# Tuning a nanobody against a nucleotidyltransferase domain

The surface this nanobody covers, on a nucleotidyltransferase domain from Archaeoglobales, takes in a charged helix, a largely hydrophobic C-terminal strand and the N-terminal tail. Every structure and outcome here is a computer prediction, untested by experiment.

Target: MIYQPALSETKRAAIDEFVRELMKRYGERVKRVILFGSVARGDIHSESDIDVLIIGSLTLDDVIGISYPILLKYGELISPHIMSEEHYSMLKSRNSGFIKSVEREGIVLV

Starting nanobody: EVQLVESGGGVVQPGGSLRLSCVASRISISGSSMAWYRQTPGNQRDWLATIDVSGWTNYADSVKGRFTVSRDNAKNTVYLQMNSLRPEDTALYYCRDLFNSYWGQGTLVTVSS

Co-folded model of the target and the binder:
């Protein structure tokens, strides 16, 4: 295993707080939370967004209510992608390139 | 080099209990969010539980109420207490530092009569 740079303290704190608040407020409606994109691959730059897939019965407004205070606090933008479990399953059965990438490279947080 | 070593797996009857350990070397886990996963042949690794730096925990629905994750930072160790084991819990179990790419080799748990 080649050493990879660790996530910055602010990105780690932002992700931890996001997941904690999401599950505290909406845990009954969250089925899965998956970190993906450049952060999940280890292609980390200071300006990189934190891409998060949320599978559950939530609206974008629900999630922005959590991610916006985190942006203000840490300067870290969490970019949420939300879909129902049914939609996720449908995309998976169609061999969606996006779903394949998430399953190959993603870090399951929930 | 960084290593995570899982142990405590074995063969147990349904309804039984096991406690897994994950000992880290060459890194300190005190600043890390740690998680447990499991894998059956031909499938991707399934997330089970997370414990963050503050001790906050979260569990997959399939194990909630039966499994408990804990940490002992002084021993650089994370634990998974597994109770009320079922045959479908049979898998290779891994720990991970969530925000680094380090995996252990896994420890096998077999639940069978």
């Amino acid at each position: 295993m080649i050493y990879q740079p660790a996530l910055s303290e602010t990105k780690r704190a932002a992700i931890d707080e996001f997941v904690r608040e999401l599950m505290k407020r909406y845990g009954e409606r969250v089925k899965r939370v998956i970190l993906f994109g450049s952060v999940a691959r280890g292609d980390i730059h200071s300006e990189s967004d934190i891409d998060v897939l949320i599978i559950g019965s939530l609206t974008l407004d629900d999630v922005i209510g959590i991610s916006y205070p985190i942006l203000l606090k840490y300067g870290e933008l969490i970019s949420p992608h939300i879909m129902s479990e049914e939609h996720y399953s449908m995309l998976k059965s169609r061999n969606s390139g996006f779903i394949k990438s998430v399953e190959r490279e993603g870090i399951v947080l929930v | 080099e960084v290593q995570l070593v899982e142990s405590g797996g074995g063969v147990v009857q349904p309804g039984g209990s096991l406690r897994l350990s994950c000992v880290a070397s060459r890194i300190s886990i005190s600043g890390s969010s740690m998680a447990w996963y499991r894998q059956t042949p031909g499938n991707q690794r399934d997330w089970l539980a997370t414990i963050d730096v503050s001790g906050w925990t979260n569990y997959a629905d399939s194990v909630k109420g039966r499994f408990t994750v804990s940490r002992d930072n002084a021993k650089n160790t994370v634990y998974l207490q597994m109770n009320s084991l079922r045959p479908e819990d049979t898998a290779l179990y891994y720990c991970r530092d969530l925000f680094n790419s380090y995996w252990g080799q896994g420890t096998l748990v077999t639940v069978s009569s």

Numbering runs sequentially along each chain. Mutations are always in the nanobody, and each variant is compared with the baseline, the best design so far.

## CDR1 and the helix face

S32W replaces a CDR1 serine with no steady target contact. What is the expected affinity change? A decrease. No reliable pose emerges, perhaps because the loop cannot accommodate so large a ring.

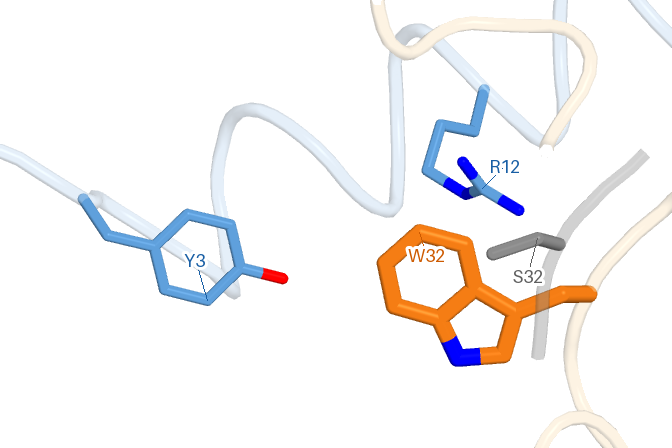
S32W near target Tyr3 and Arg12, with the old side chain gray, the new one orange and target residues blue. Dashes in these pictures mark polar contacts in a single prediction; the description keeps to bonds found in a majority of the models.

G31Y and S33I change residues that hydrogen-bond to the target's Arg12 and Asp16, while L98R replaces a leucine resting on its Ile107. Does this variant hold on more tightly? Seemingly not; its predicted grip loosens and its placement becomes uncertain. Isoleucine cannot hydrogen-bond as serine does, but any of the three could be responsible.

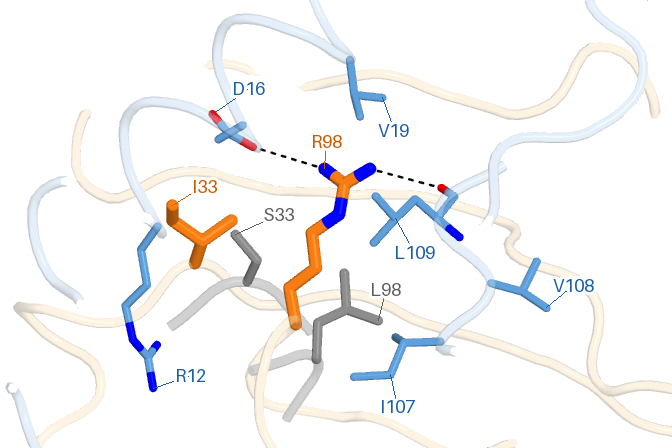
L98R and S33I with target Arg12, Asp16, Val19 and Ile107 to Leu109.

CDR2's Trp56 lies across the target's Val19, Arg20 and Met23. Would W56Q be expected to raise or lower binding? Lower it, most likely. The model finds no convincing pose, suggesting that the starting design relies on the ring's broad contact.

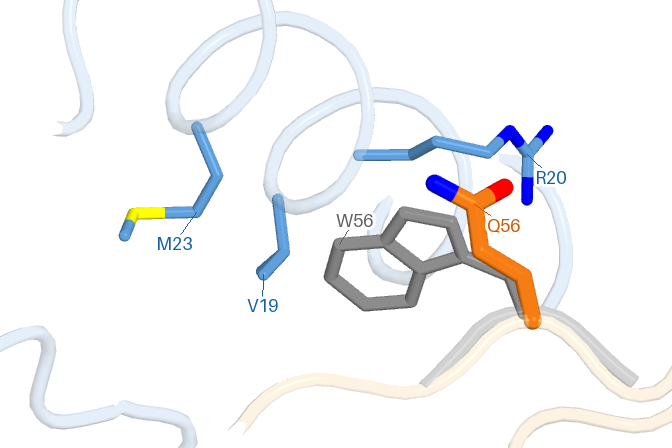
W56Q, laid onto the earlier pose, with target Val19, Arg20 and Met23.

## The rim

In CDR3, Ser101 has no steady partner and Tyr102 leans on the target's Tyr3. If we introduce S101V and Y102L, does predicted binding go down? No, it holds steady, and the baseline stays. Neither new residue keeps a contact, but the binder's Ile27 reaches target Tyr3 and its Arg96 meets target Ile107, possibly compensating.

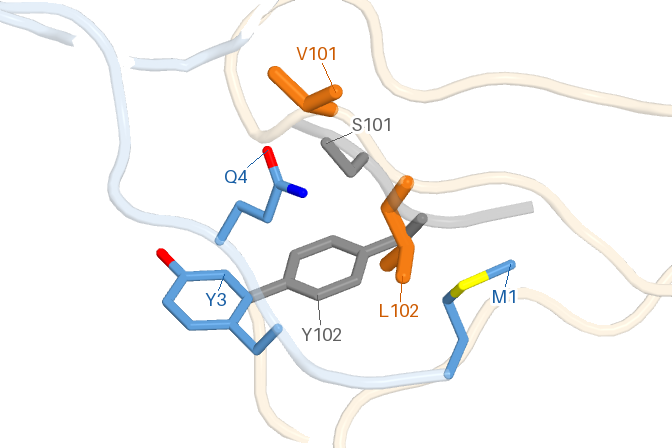
S101V and Y102L near target Met1, Tyr3 and Gln4.

S28T alters a CDR1 serine without a stable contact, and S54D a CDR2 serine grazing the target's Arg20. Is the pair likely to harm binding? Yes, likely harmful, with no dependable pose. An acid near arginine sounds attractive, and the contacts do not explain the loss.

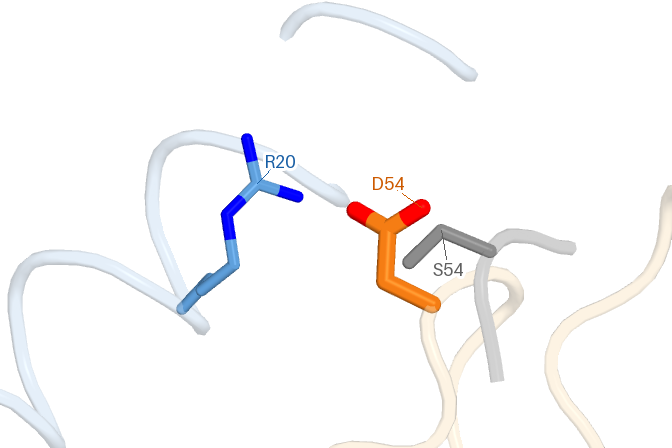
S54D beside target Arg20.

## CDR2, CDR3 and the framework

V53T, W56I and F99W come together. Val53 has no steady contact, Trp56 covers the helix, and CDR3's Phe99 sits against the target's Leu7, Arg12, Ile15 and Asp16. What is the expected affinity change? A large increase, making this the baseline.

Trp99 reaches the target's Leu35 and Leu109 and forms a backbone hydrogen bond with its Leu7. Ile56 keeps only target Arg20, Thr53 brushes target Asp16, and framework Tyr37 loses its bond to target Val108. The larger ring plausibly fills a hydrophobic hollow better, though its contribution is not isolated.

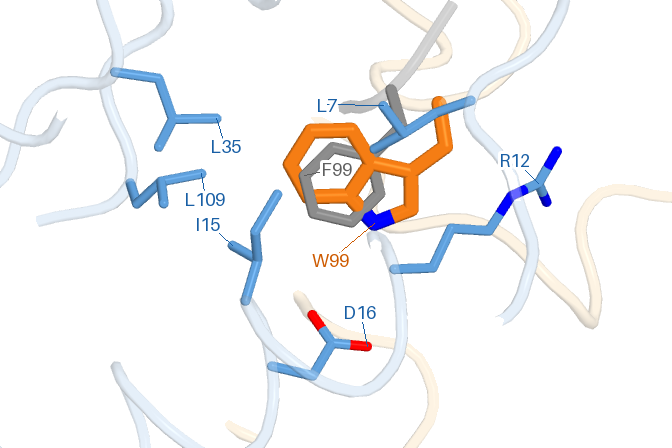
F99W among target Leu7, Arg12, Ile15, Asp16, Leu35 and Leu109.

CDR2's Asn58 now touches the target's Val110, while Tyr59 has no regular partner. Does the N58S, Y59F variant hold on more tightly? The model says yes, and both mutations join the baseline. The pose shifts: Ser58 meets target Arg20, Phe59 skims target Met23, and Tyr37 hydrogen-bonds to the backbone of target Leu109. This reseating may matter more than either side chain.

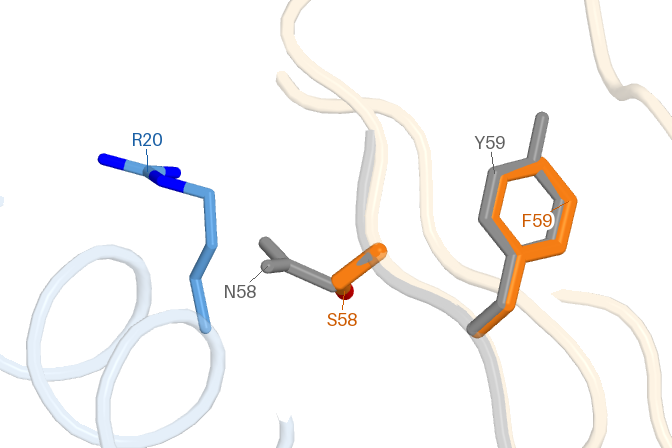
N58S and Y59F near target Arg20, with the old binder laid onto the new pose.

CDR3's Asn100 grazes the target's Gln4 and Pro5, and Tyr102 no longer holds a contact. Would N100L with Y102E be expected to raise or lower binding? Lower it, by a lot. Both new residues touch target Tyr3, Leu100 only faintly, but the binder shifts and Gly31, Ser33 and Tyr37 lose their hydrogen bonds. Contact with the tail seems a poor trade for these.

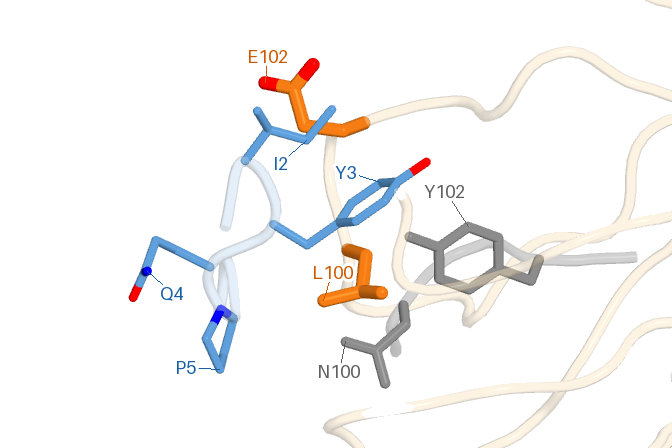
N100L and Y102E along target Ile2, Tyr3, Gln4 and Pro5.

At the base of CDR3, Arg96 hydrogen-bonds to the backbone of target Val108, while Ser101 brushes target Gln4. If we introduce R96L and S101N, does predicted binding go down? Yes, it drops sharply. Neither replacement holds a contact, the pose moves, and the same three hydrogen bonds vanish. Leucine cannot donate arginine's bond, which may help position the binder.

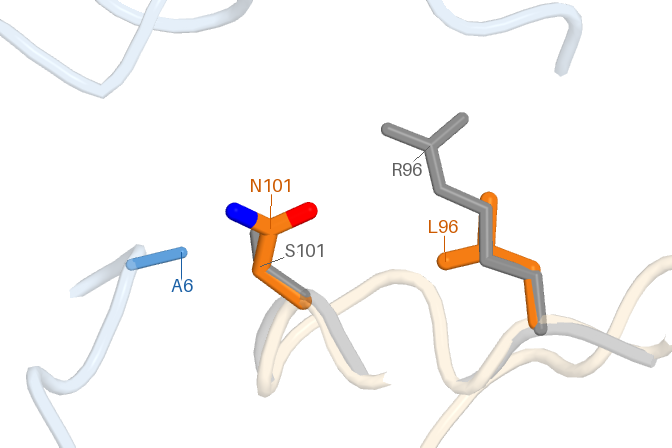
S101N and R96L near target Ala6, with the old binder laid onto the new pose.

Is S101N alone, replacing that serine beside target Gln4, likely to harm binding? No, likely beneficial, and it enters the baseline. Asn101 has no steady partner, while framework Gln44 gains contact with target Arg32, so the benefit may be indirect. The comparison points to R96L as the cause of the previous loss.

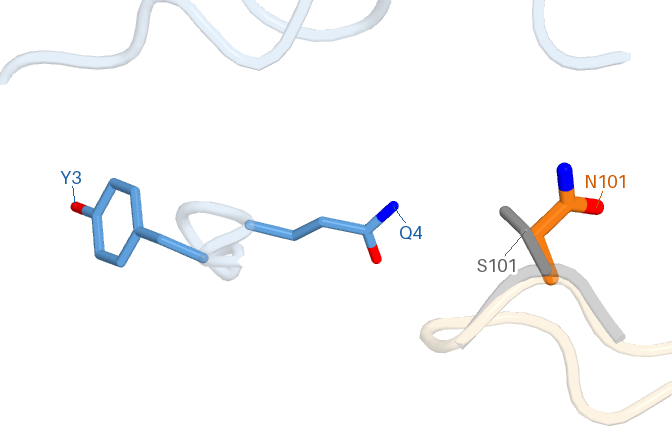
S101N near target Tyr3 and Gln4.

## Arg20 and the hydrophobic hollow

The binder's Ile56 and Ser58 both rest on the target's Arg20. What is the expected affinity change for I56R with S58N? A large decrease. Arg56 puts positive charge beside that arginine, Asn58 moves to target Met23, and Tyr37 and Gln44 lose their contacts. Repulsion is a plausible cause, although undoing N58S may contribute.

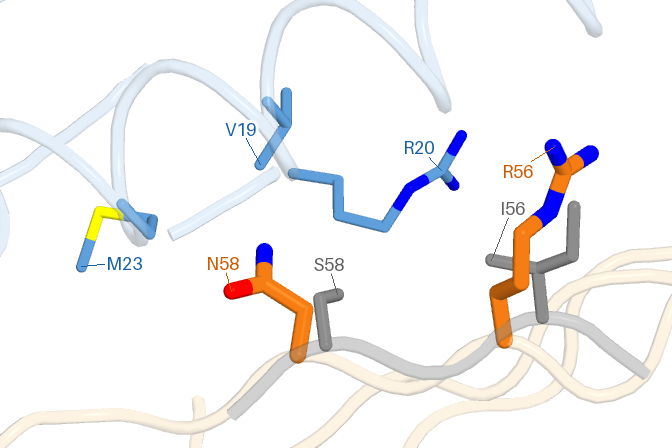
I56R and S58N with target Val19, Arg20 and Met23.

The binder's Trp99 nestles among the target's Leu7, Arg12, Ile15, Asp16 and Leu35. Does W99D hold on more tightly? Seemingly not; its predicted grip loosens greatly, leaving no credible pose. Aspartate would probably leave the hollow unfilled and put negative charge near target Asp16.

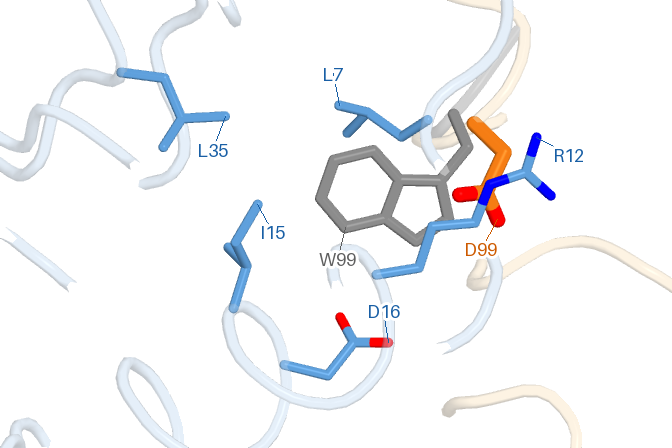
W99D, laid onto the earlier pose, with target Leu7, Arg12, Ile15, Asp16 and Leu35.

Ile56 presses on the target's Arg20, and its neighbor Thr57 just reaches it. Would I56E with T57D be expected to raise or lower binding? Neither, so the baseline stands. Both acids keep roughly the old contacts without forming a salt bridge. This site apparently tolerates negative charge without rewarding it.

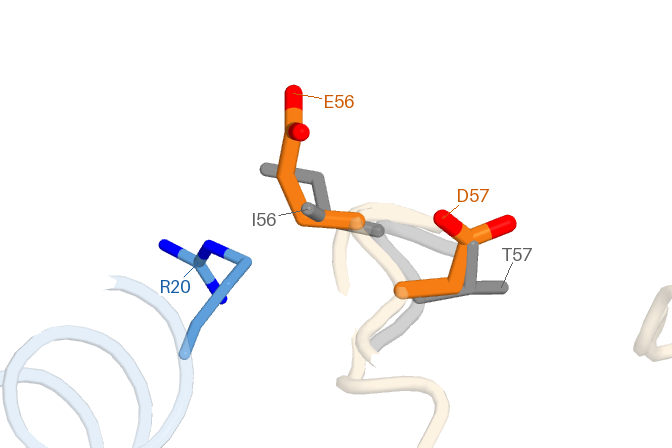
I56E and T57D beside target Arg20.

Thr53 has no steady contact, Leu98 lies on target Leu109, and Trp99 occupies the hollow. If we introduce T53V, L98Q and W99F, does predicted binding go down? Yes, steeply, and the pose changes. Val53 grazes target Asp16 and Gln98 bonds to the backbone of target Val108, but Phe99 misses target Ile15 and Leu35. The smaller ring may fill the hollow less well, though the three effects cannot be separated.

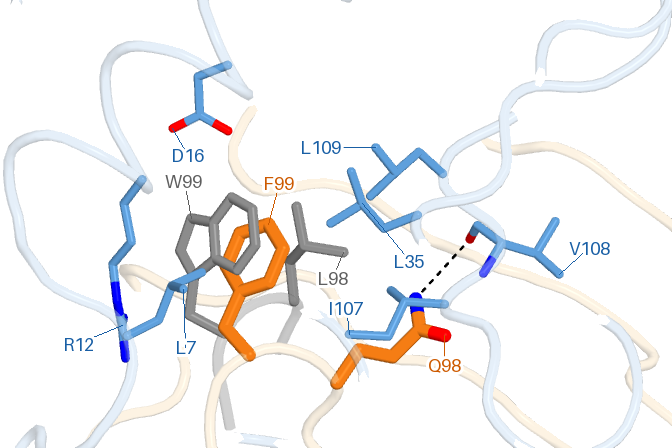
W99F and L98Q with target Leu7, Arg12, Leu35 and Ile107 to Leu109.

## CDR1 and the loop bases

The binder's Ser33 hydrogen-bonds to the target's Asp16. Is S33K likely to harm binding? Yes, likely very harmful. Lys33 forms a salt bridge with that aspartate and touches target Leu109, but in a different pose. Its length probably does not fit the original arrangement.

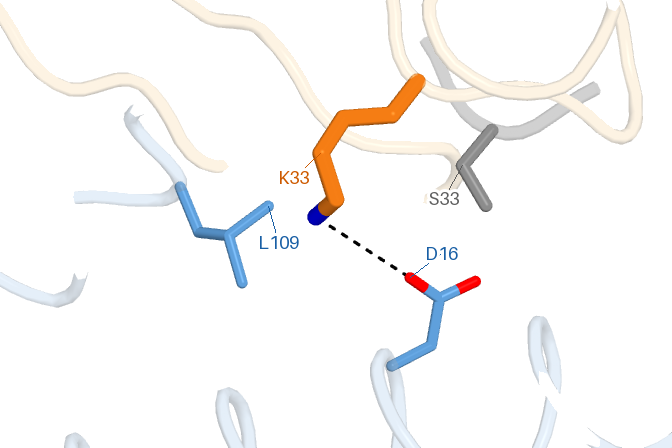
S33K with target Asp16 and Leu109.

The binder's Ser28 still lacks a steady contact. What is the expected affinity change for S28T alone? None to speak of, and the baseline is kept. Thr28 also stays clear of the target. This casts suspicion on S54D in the earlier pair, although the baseline has since changed.

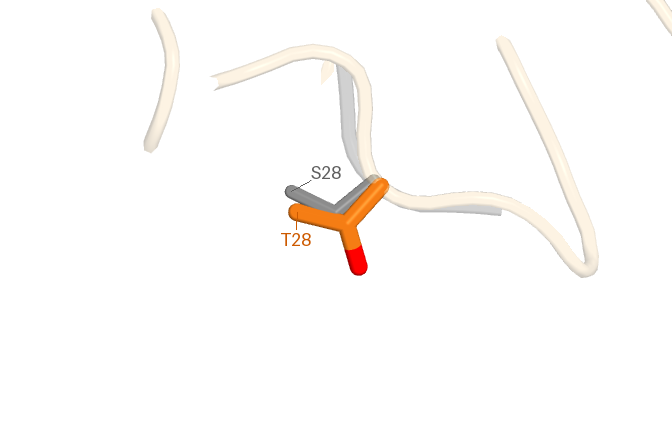
S28T, with no target residue close enough to draw.

CDR2's Thr50 has no lasting contact, while Arg96 bonds to the backbone of target Val108. Does the T50N, R96I variant hold on more tightly? Seemingly not; its predicted grip is far weaker, with no trustworthy pose. Losing arginine's hydrogen bond again fits the result, though T50N may add to it.

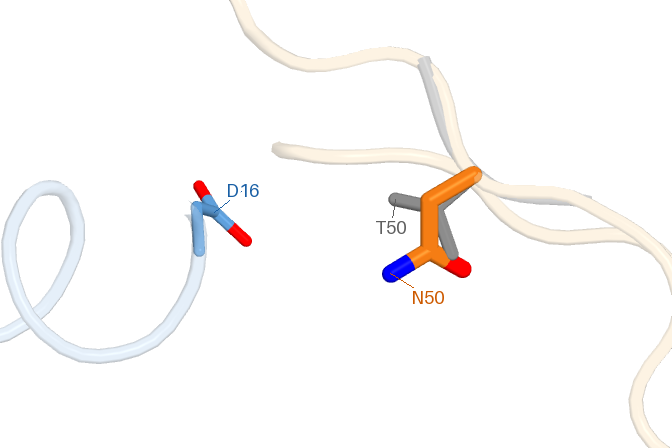
T50N, laid onto the earlier pose, near target Asp16.

## The whole interface

The best design carries V53T, W56I, N58S, Y59F, F99W and S101N. It is predicted to bind far better than the start, with a confidently modelled interface.

Final nanobody: EVQLVESGGGVVQPGGSLRLSCVASRISISGSSMAWYRQTPGNQRDWLATIDTSGITSFADSVKGRFTVSRDNAKNTVYLQMNSLRPEDTALYYCRDLWNNYWGQGTLVTVSS

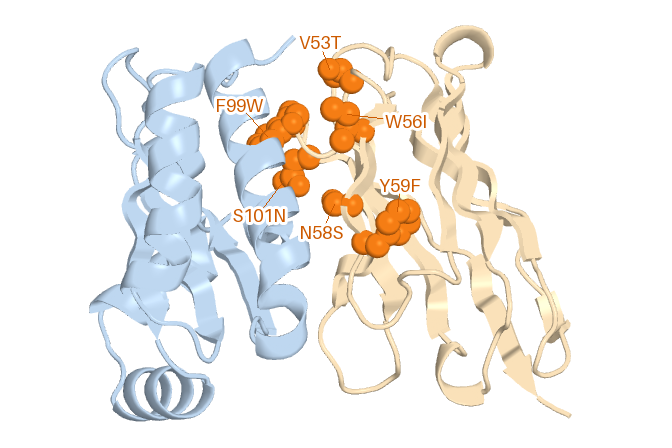
The final complex, with the target pale blue, the binder pale orange and side chains that differ from the start as orange spheres.

The predictions favor a large aromatic at binder position 99, with tryptophan filling the hollow around the target's Leu7, Ile15 and Leu35. On the helix, they favor Gly31 bonding through its backbone to target Arg12, a small Ser33 bonding to target Asp16, and Asp52 pairing with target Arg20, against which Ile56 and Ser58 also pack. The target's C-terminal strand suits a mix of backbone hydrogen bonds, from the binder's Arg96 and Tyr37, and hydrophobic packing, from its Leu98 and Trp47. Asparagine is preferred at 101, despite making no steady contact.

They argue against bulk at binder positions 32 and 33, an acid at 99, an aliphatic residue at 96 and, less certainly, positive charge at 56. A new salt bridge or extra contact with the tail does not appear worth displacing the binder from its hydrogen bonds.